# Nanobody swaps against Naegleria Enhancer of rudimentary homolog

The surface this nanobody came to cover on Enhancer of rudimentary homolog, from Naegleria, is part helix and part loop. It mixes greasy side chains with polar and charged ones. Every structure and binding outcome here was computed, and nothing was measured.

Target sequence: MSKGHSILLVQFEKSAQSRTYFDYESVSEMADGVCKLFERSLKKINSSKSKVQYSVADLHDWIDRLTDITCLTFKDAAYIPHDRDWIKKTVYNHLKKTVEKANKSNNNNN

Starting nanobody: QVQLVESGGGPVEAGGSLRLSCAASGRIDSDYNLAWFRQAPGKEREFLSVLFLSDGTTSIADSVKGRFTMSRDPAKITVYLQMNGLKPEDTAVYYCAATSRFSGSGTGSSDLFDDWGQGTQVTVSS

Structure prediction before any mutation:
């Protein structure tokens, strides 16, 4: 199993039938996955907007409304569990890096 | 609403330095990000740097890394762009911008910013 492989365990609703998991090759991909899940929920509510933009508070509130969320990350031959607060911080740090990535792409296109 | 006022632009000889300032006021809190952009005539706005008010961290574009640095006055919401080793290619209008929002896509980073200053002209002579 590659270093940084991540398993995101989510229960979207109170029903246990809403339990699922996602696996990602890295923590960065897991964080991106969480953002995309949230963005899909925003598009259902604000379908008239072509671009989805949000505050970190909106994202954190959405994560808090999930019945359950846990992330397991592979490190040193074991999966280490991380709670909701760790996920919030990790996703926020990812959003900051996403601004950097977009800038690199724009600035390097000559 | 957030009000942004840039200052410190002007003419400078190649190899010289300038420090731009952006004073932010209005409804701004620690969830805001402040950024510097520039726009040369006929070109798209180019992202230069961002400072995250939540933790004071900064990111700077590769094109100006090592020459430009972004910082903040610890006592007030004023951010700076220190520009060293200026080149004629740095000639542009420099904008300060603010947002409290993010996008997971990351494309079109200027689209994230709702509040913009009037801009300050930097002209680098050869």

Residues are numbered sequentially along each chain, with no antibody numbering scheme. All swaps were made in the nanobody's binding loops, CDR1 to CDR3. Each mutant was built from, and compared with, the best design so far: the incumbent. The starting design could not be placed reliably on the target.

## S59T, F102E and G104I

S59T in CDR2, with F102E and G104I in CDR3, was predicted to impair binding. Neither design had a dependable pose, so contacts could not explain the result, and the start remained the incumbent.

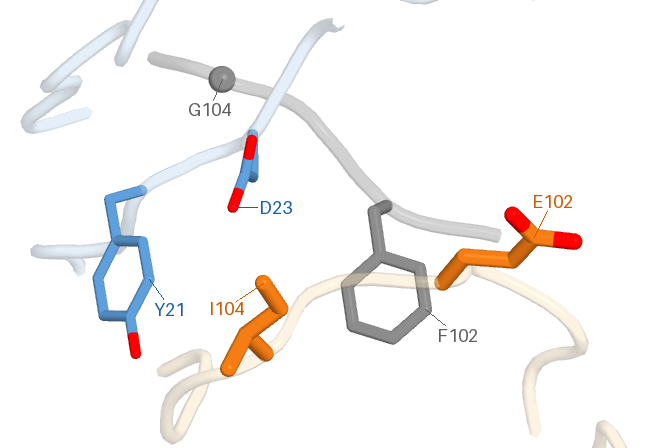
F102E and G104I near target Y21 and D23, with the old binder laid onto the new pose, old side chains in gray, new ones in orange and target residues in blue. The close-ups each come from a single predicted structure, whose polar contacts are dashed; a bond that most other predictions lack is treated as absent in the text.

## F52Q

F52Q was predicted to destabilize the complex. It traded an aromatic ring in CDR2 for a polar amide, but both poses were too uncertain to reveal a lost contact. The phenylalanine stayed.

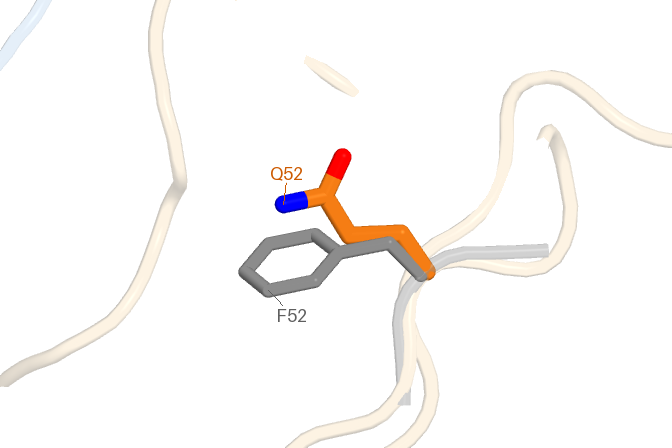
F52Q, with the old binder laid onto the new pose and no target residue close enough to draw.

## D29N and S100A

D29N in CDR1 and S100A in CDR3 left predicted binding about the same. Removing a charge and a hydroxyl did not settle the pose, and neither swap was kept.

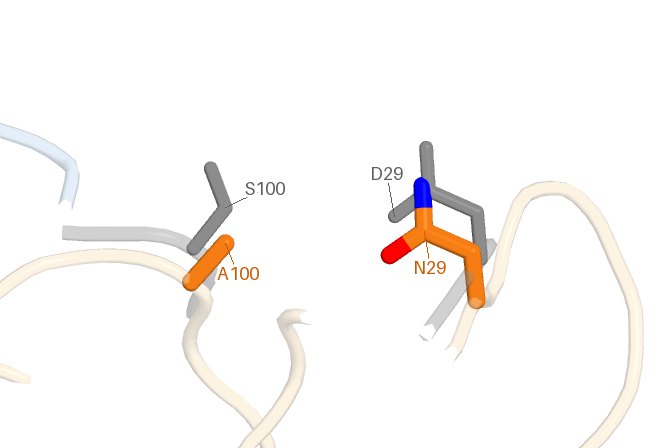
S100A and D29N, with no target residue close enough to draw.

## S54A

The S54A mutant was expected to be a stronger binder and became the incumbent. A credible pose now emerged, with the CDR2 alanine resting against Y92 on a target helix. A small nonpolar side chain probably suited that ring better than serine's hydroxyl, which is costly to bury without a partner.

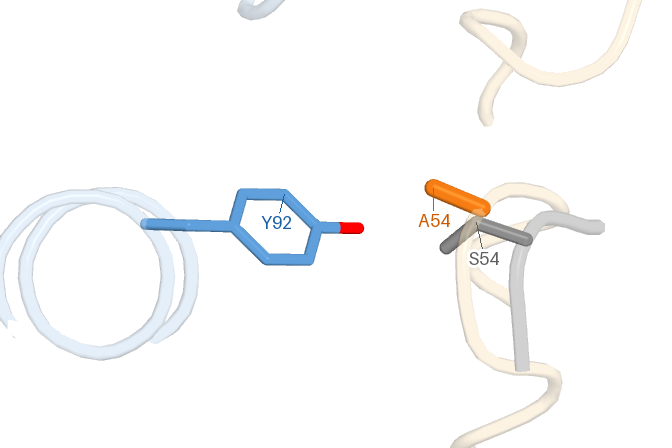
S54A beside target Y92.

## S59G, F102S and S105T

Together, S59G, F102S and S105T were predicted to impair binding severely and were discarded. In the incumbent, binder S59 lay against target E100, while S105 had no steady partner. Binder F102 contacted target Y92 and L95 and shared a backbone hydrogen bond with target Y54.

The mutant had no reliable pose. Taking a large ring off a hydrophobic patch was the likeliest cause, though that swap was not isolated.

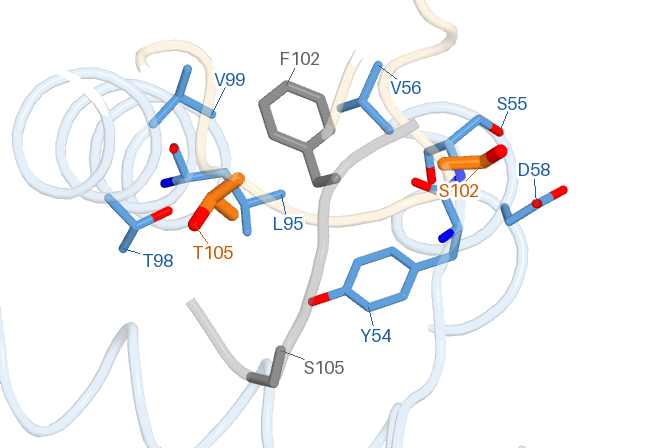
F102S and S105T, with the mutant laid onto the earlier pose, near target Y54, V56, L95 and V99.

## D31W, S100N and G104S

D31W, S100N and G104S were predicted to stabilize the complex, and all were carried forward. In CDR1, aspartate had only grazed target V56 and A57, whereas tryptophan spread across target V56, H60 and Y92. Binder N100 stayed at the fringe, like the serine before it.

Binder S104 turned glycine's faint contacts into firmer ones, meeting target E39 and hydrogen bonding to the backbone of target V52. Binder F102 also reached target V56. Both the broad indole and the bonds to the target loop plausibly helped, but their shares could not be separated.

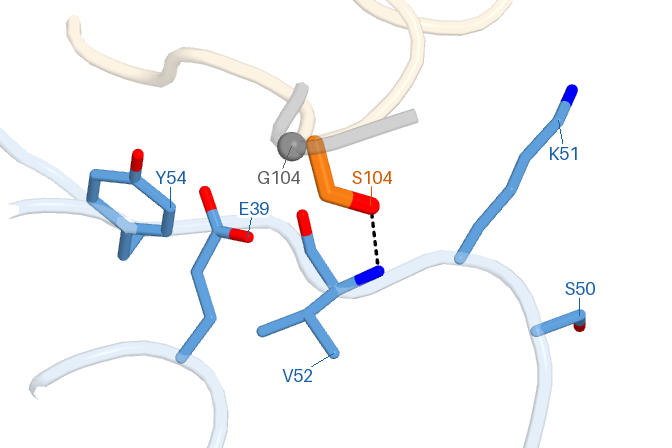
G104S among target E39, K51, V52 and Y54.

## S104F

The S104F mutant was expected to be a far weaker binder and was dropped. Serine had fitted closely against target E39 and V52, and with phenylalanine the nanobody could no longer be placed with confidence. The bulky ring may have disturbed that close, polar fit.

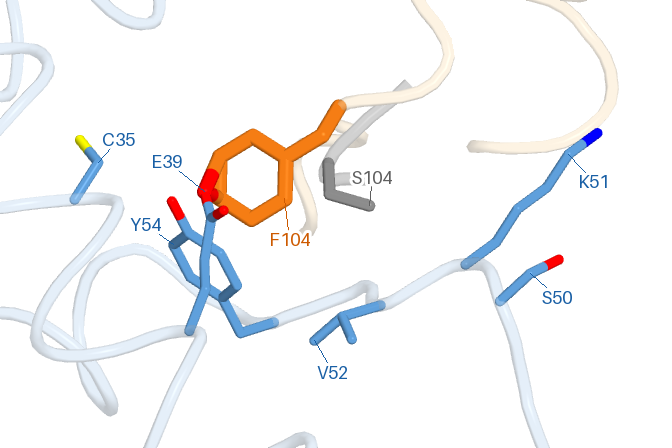
S104F near target C35, E39, V52 and Y54.

## S59N

S59N made little difference to predicted binding, so serine stayed. Both side chains leaned on target E100, suggesting that either small polar residue could serve at this CDR2 position.

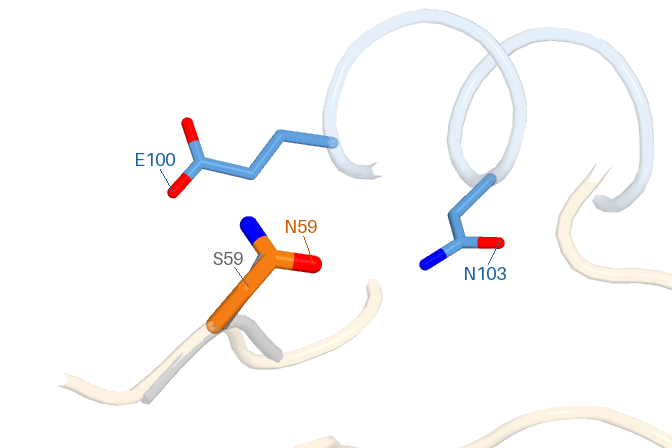
S59N beside target E100 and N103.

## S103A and G108I

The CDR3 pair S103A and G108I was predicted to improve binding greatly, giving a new incumbent. Binder position 103 only skimmed the target loop before and after. At 108, glycine had brushed target N103, while isoleucine settled against target V99. Binder D111 also gained a hydrogen bond to target Q53.

The new hydrophobic contact was the most visible explanation, although alanine could have contributed by shaping CDR3.

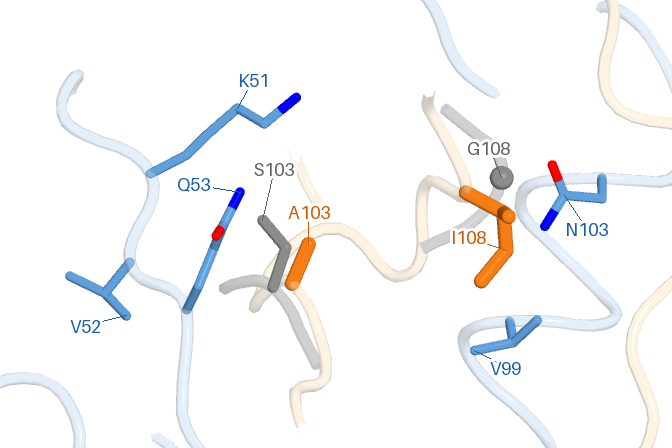
S103A and G108I with target V52, Q53, V99 and N103.

## F102L

F102L was predicted to destabilize the complex sharply and was rejected. Phenylalanine had spanned target V56, Y92, L95 and V99. Leucine kept the backbone bond to target Y54 but, of that patch, held only L95. Binder S104 also lost target E39, though W31 picked up target A57. Being greasy was apparently insufficient without the ring's reach and flat shape.

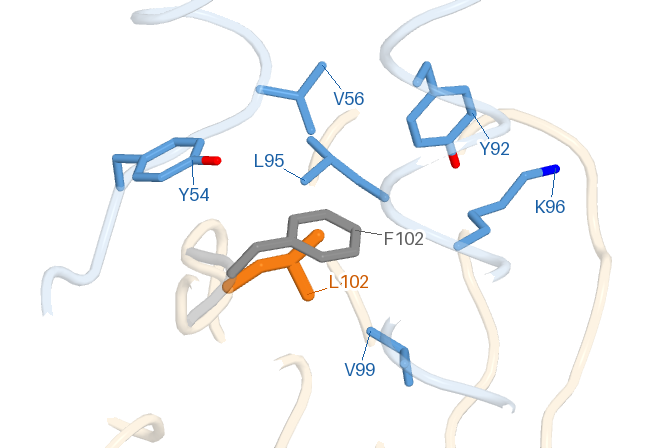
F102L among target Y54, V56, Y92, L95 and V99.

## R101I and D111E

With R101I and D111E in CDR3, the nanobody was expected to be a much weaker binder, and the incumbent stood. Binder R101 had hydrogen bonded to target Q53 and lain against target Y54. Isoleucine contacted target Q53, Y54 and S55, but its side chain cannot hydrogen bond.

Binder E111 also lost aspartate's bond to target Q53, while S104 added contact with target V52. Stripping Q53 of these polar partners may have cost more than the extra packing returned.

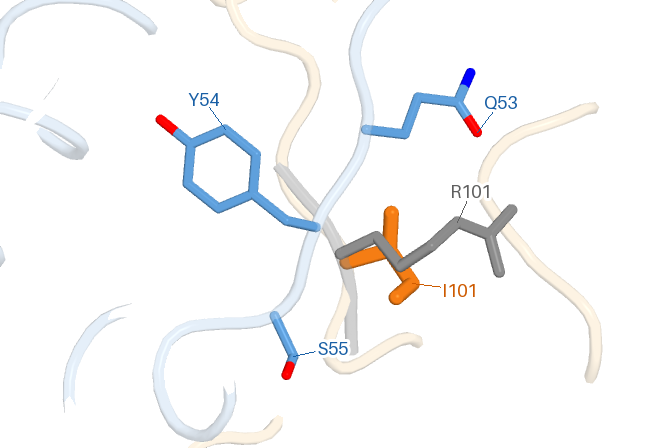
R101I beside target Q53, Y54 and S55.

## S104N

Predicted binding was essentially unchanged by S104N, and serine was retained. Asparagine preserved the contact with target E39 and the bonds to the target V52 backbone, while also nestling against V52. Alongside S104F, this suggested room for a modest polar side chain.

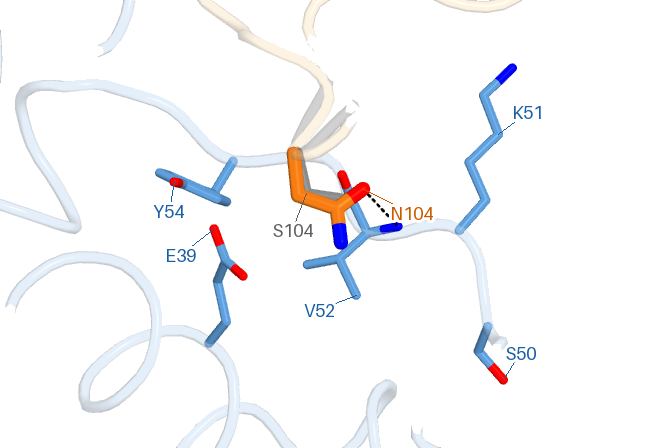
S104N among target E39, K51, V52 and Y54.

## W31D, F102Y and S104F

W31D, F102Y and S104F were predicted to impair binding heavily, and none was kept. Binder D31 gave up tryptophan's contacts for a faint touch on target A57. Binder Y102 kept its backbone bond and lay against target Y54, V56 and V99, but lost Y92 and L95.

This time binder F104 found room among target F38, E39, L42, V52 and Y54, though without serine's hydrogen bonds. Bonds from binder T57 to target K96 and from binder D111 to target Q53 also vanished, while I108 gained a backbone bond to target N103. The new contacts apparently could not offset such widespread losses, and no single swap could be blamed.

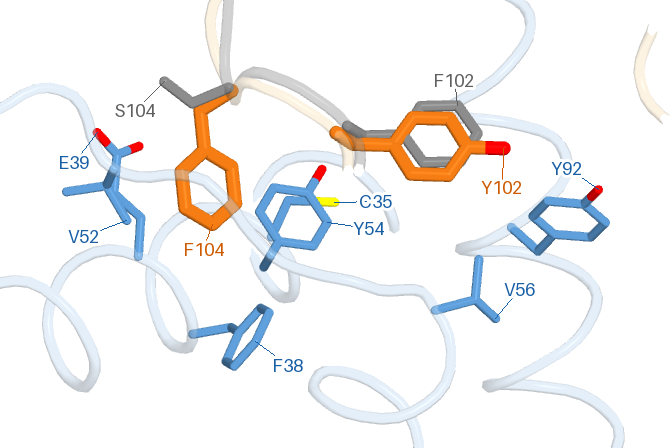
F102Y and S104F with target F38, E39, V52, Y54, V56 and Y92.

## D111S

D111S was predicted to be roughly neutral for binding and was not adopted. Serine lost the hydrogen bond to target Q53, while binder S104 added contact with target V52. That bond therefore looked dispensable, which pointed toward R101I as the costlier swap in the earlier pair, although glutamate at 111 was never tested alone.

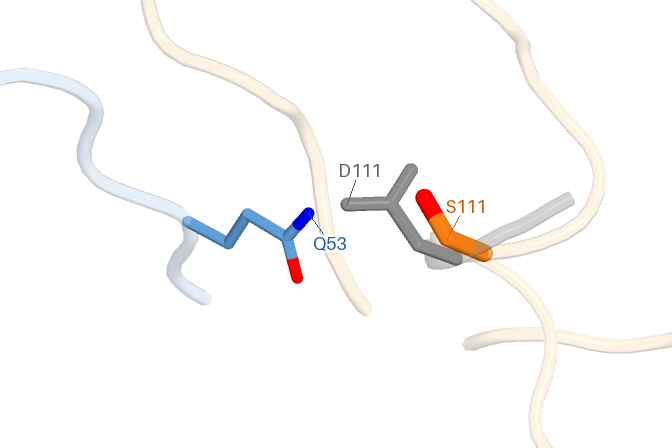
D111S beside target Q53.

## I108Y

I108Y was predicted to destabilize the complex, so isoleucine remained. Both residues sat against target V99, and the contacts alone did not explain the difference. A compact, branched side chain may simply have matched the valine better than a long phenol.

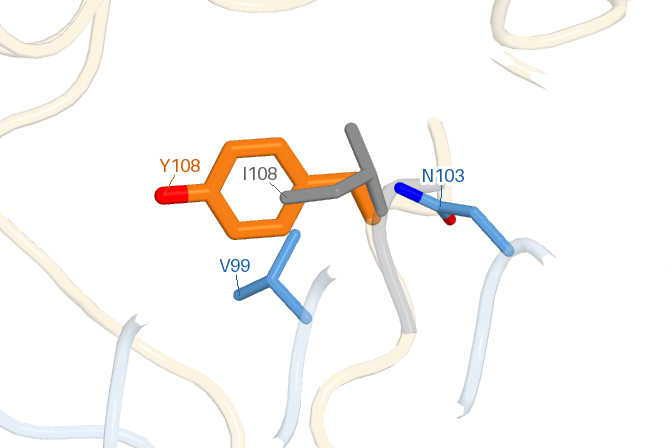
I108Y near target V99 and N103.

## F102I, S105V and T107I

The mutant carrying F102I, S105V and T107I was expected to be a far weaker binder and was set aside. Its pose became unreliable. Binder S105 and T107 had only brushed the target around K51 and A102, whereas F102 had been central. Losing the ring was the leading suspect, consistent with F102L, but the other swaps may have mattered too.

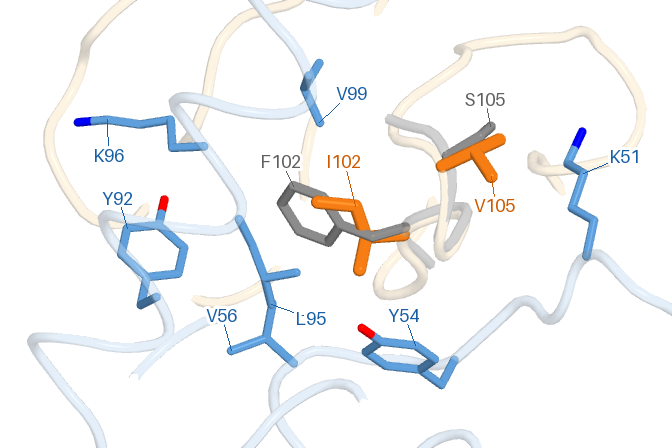
F102I and S105V with target K51, Y54, V56, Y92, L95 and V99.

## F52Y, D55G and S105T

F52Y and D55G in CDR2, with S105T in CDR3, were predicted to impair binding, leaving the incumbent in place. Binder F52 had contacted target K96 and V99, and tyrosine held only K96. Glycine erased the salt bridge from binder D55 to that lysine, and binder T57 lost its hydrogen bond to it as well.

Binder T105, F102 and S104 gained contact with target K51, K96 and V52, respectively. The loss of polar partners for K96 plausibly outweighed those gains, though the swaps were not separated.

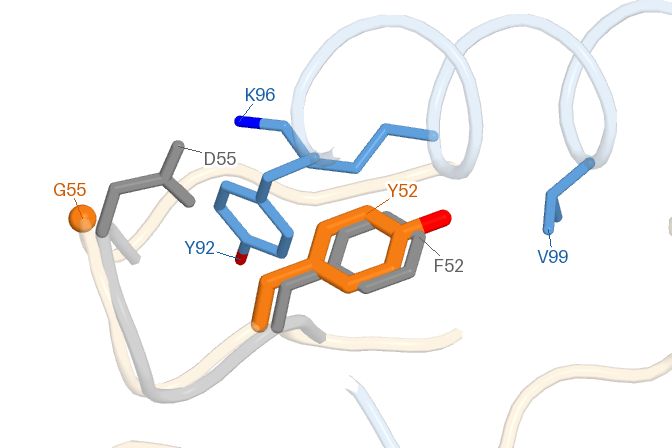
F52Y and D55G near target Y92, K96 and V99.

## The resulting design

The best design overall was the incumbent established by S103A and G108I, which also carried D31W, S54A, S100N and G104S. It had a confidently modelled interface and was expected to be a far stronger binder than the start.

Final nanobody: QVQLVESGGGPVEAGGSLRLSCAASGRIDSWYNLAWFRQAPGKEREFLSVLFLADGTTSIADSVKGRFTMSRDPAKITVYLQMNGLKPEDTAVYYCAATNRFASSGTISSDLFDDWGQGTQVTVSS

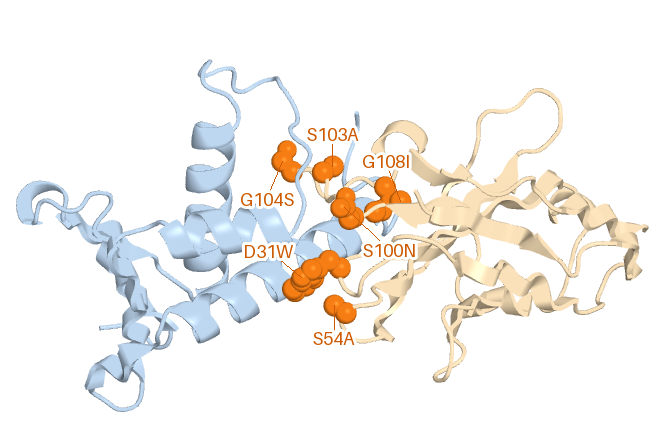
The whole final complex, with the target in pale blue, the binder in pale orange and side chains that differ from the start as orange spheres.

## What this target wants from a binder

The predictions favored hydrophobic cover for the target's helical patch of V56, Y92, L95 and V99. Phenylalanine at binder position 102 was the centerpiece, and every mutant replacing it fared worse. Around it, the favored design placed a broad tryptophan at 31, phenylalanine at 52, a small alanine at 54 and a branched isoleucine at 108.

Along the target loop, the predictions favored hydrogen bonding: serine or asparagine at binder 104 against target V52, and probably arginine at binder 101 for target Q53. They also appeared to favor keeping binder D55 and T57 as partners for target K96. Binder positions 59 and 111 were more forgiving, accepting asparagine and serine, respectively.

The swaps to avoid, by these predictions, were those that removed the ring at binder 102 or 52, or introduced a bulky aromatic at 104 or 108. Extra contacts were a poor guide when they came at the expense of existing hydrogen bonds.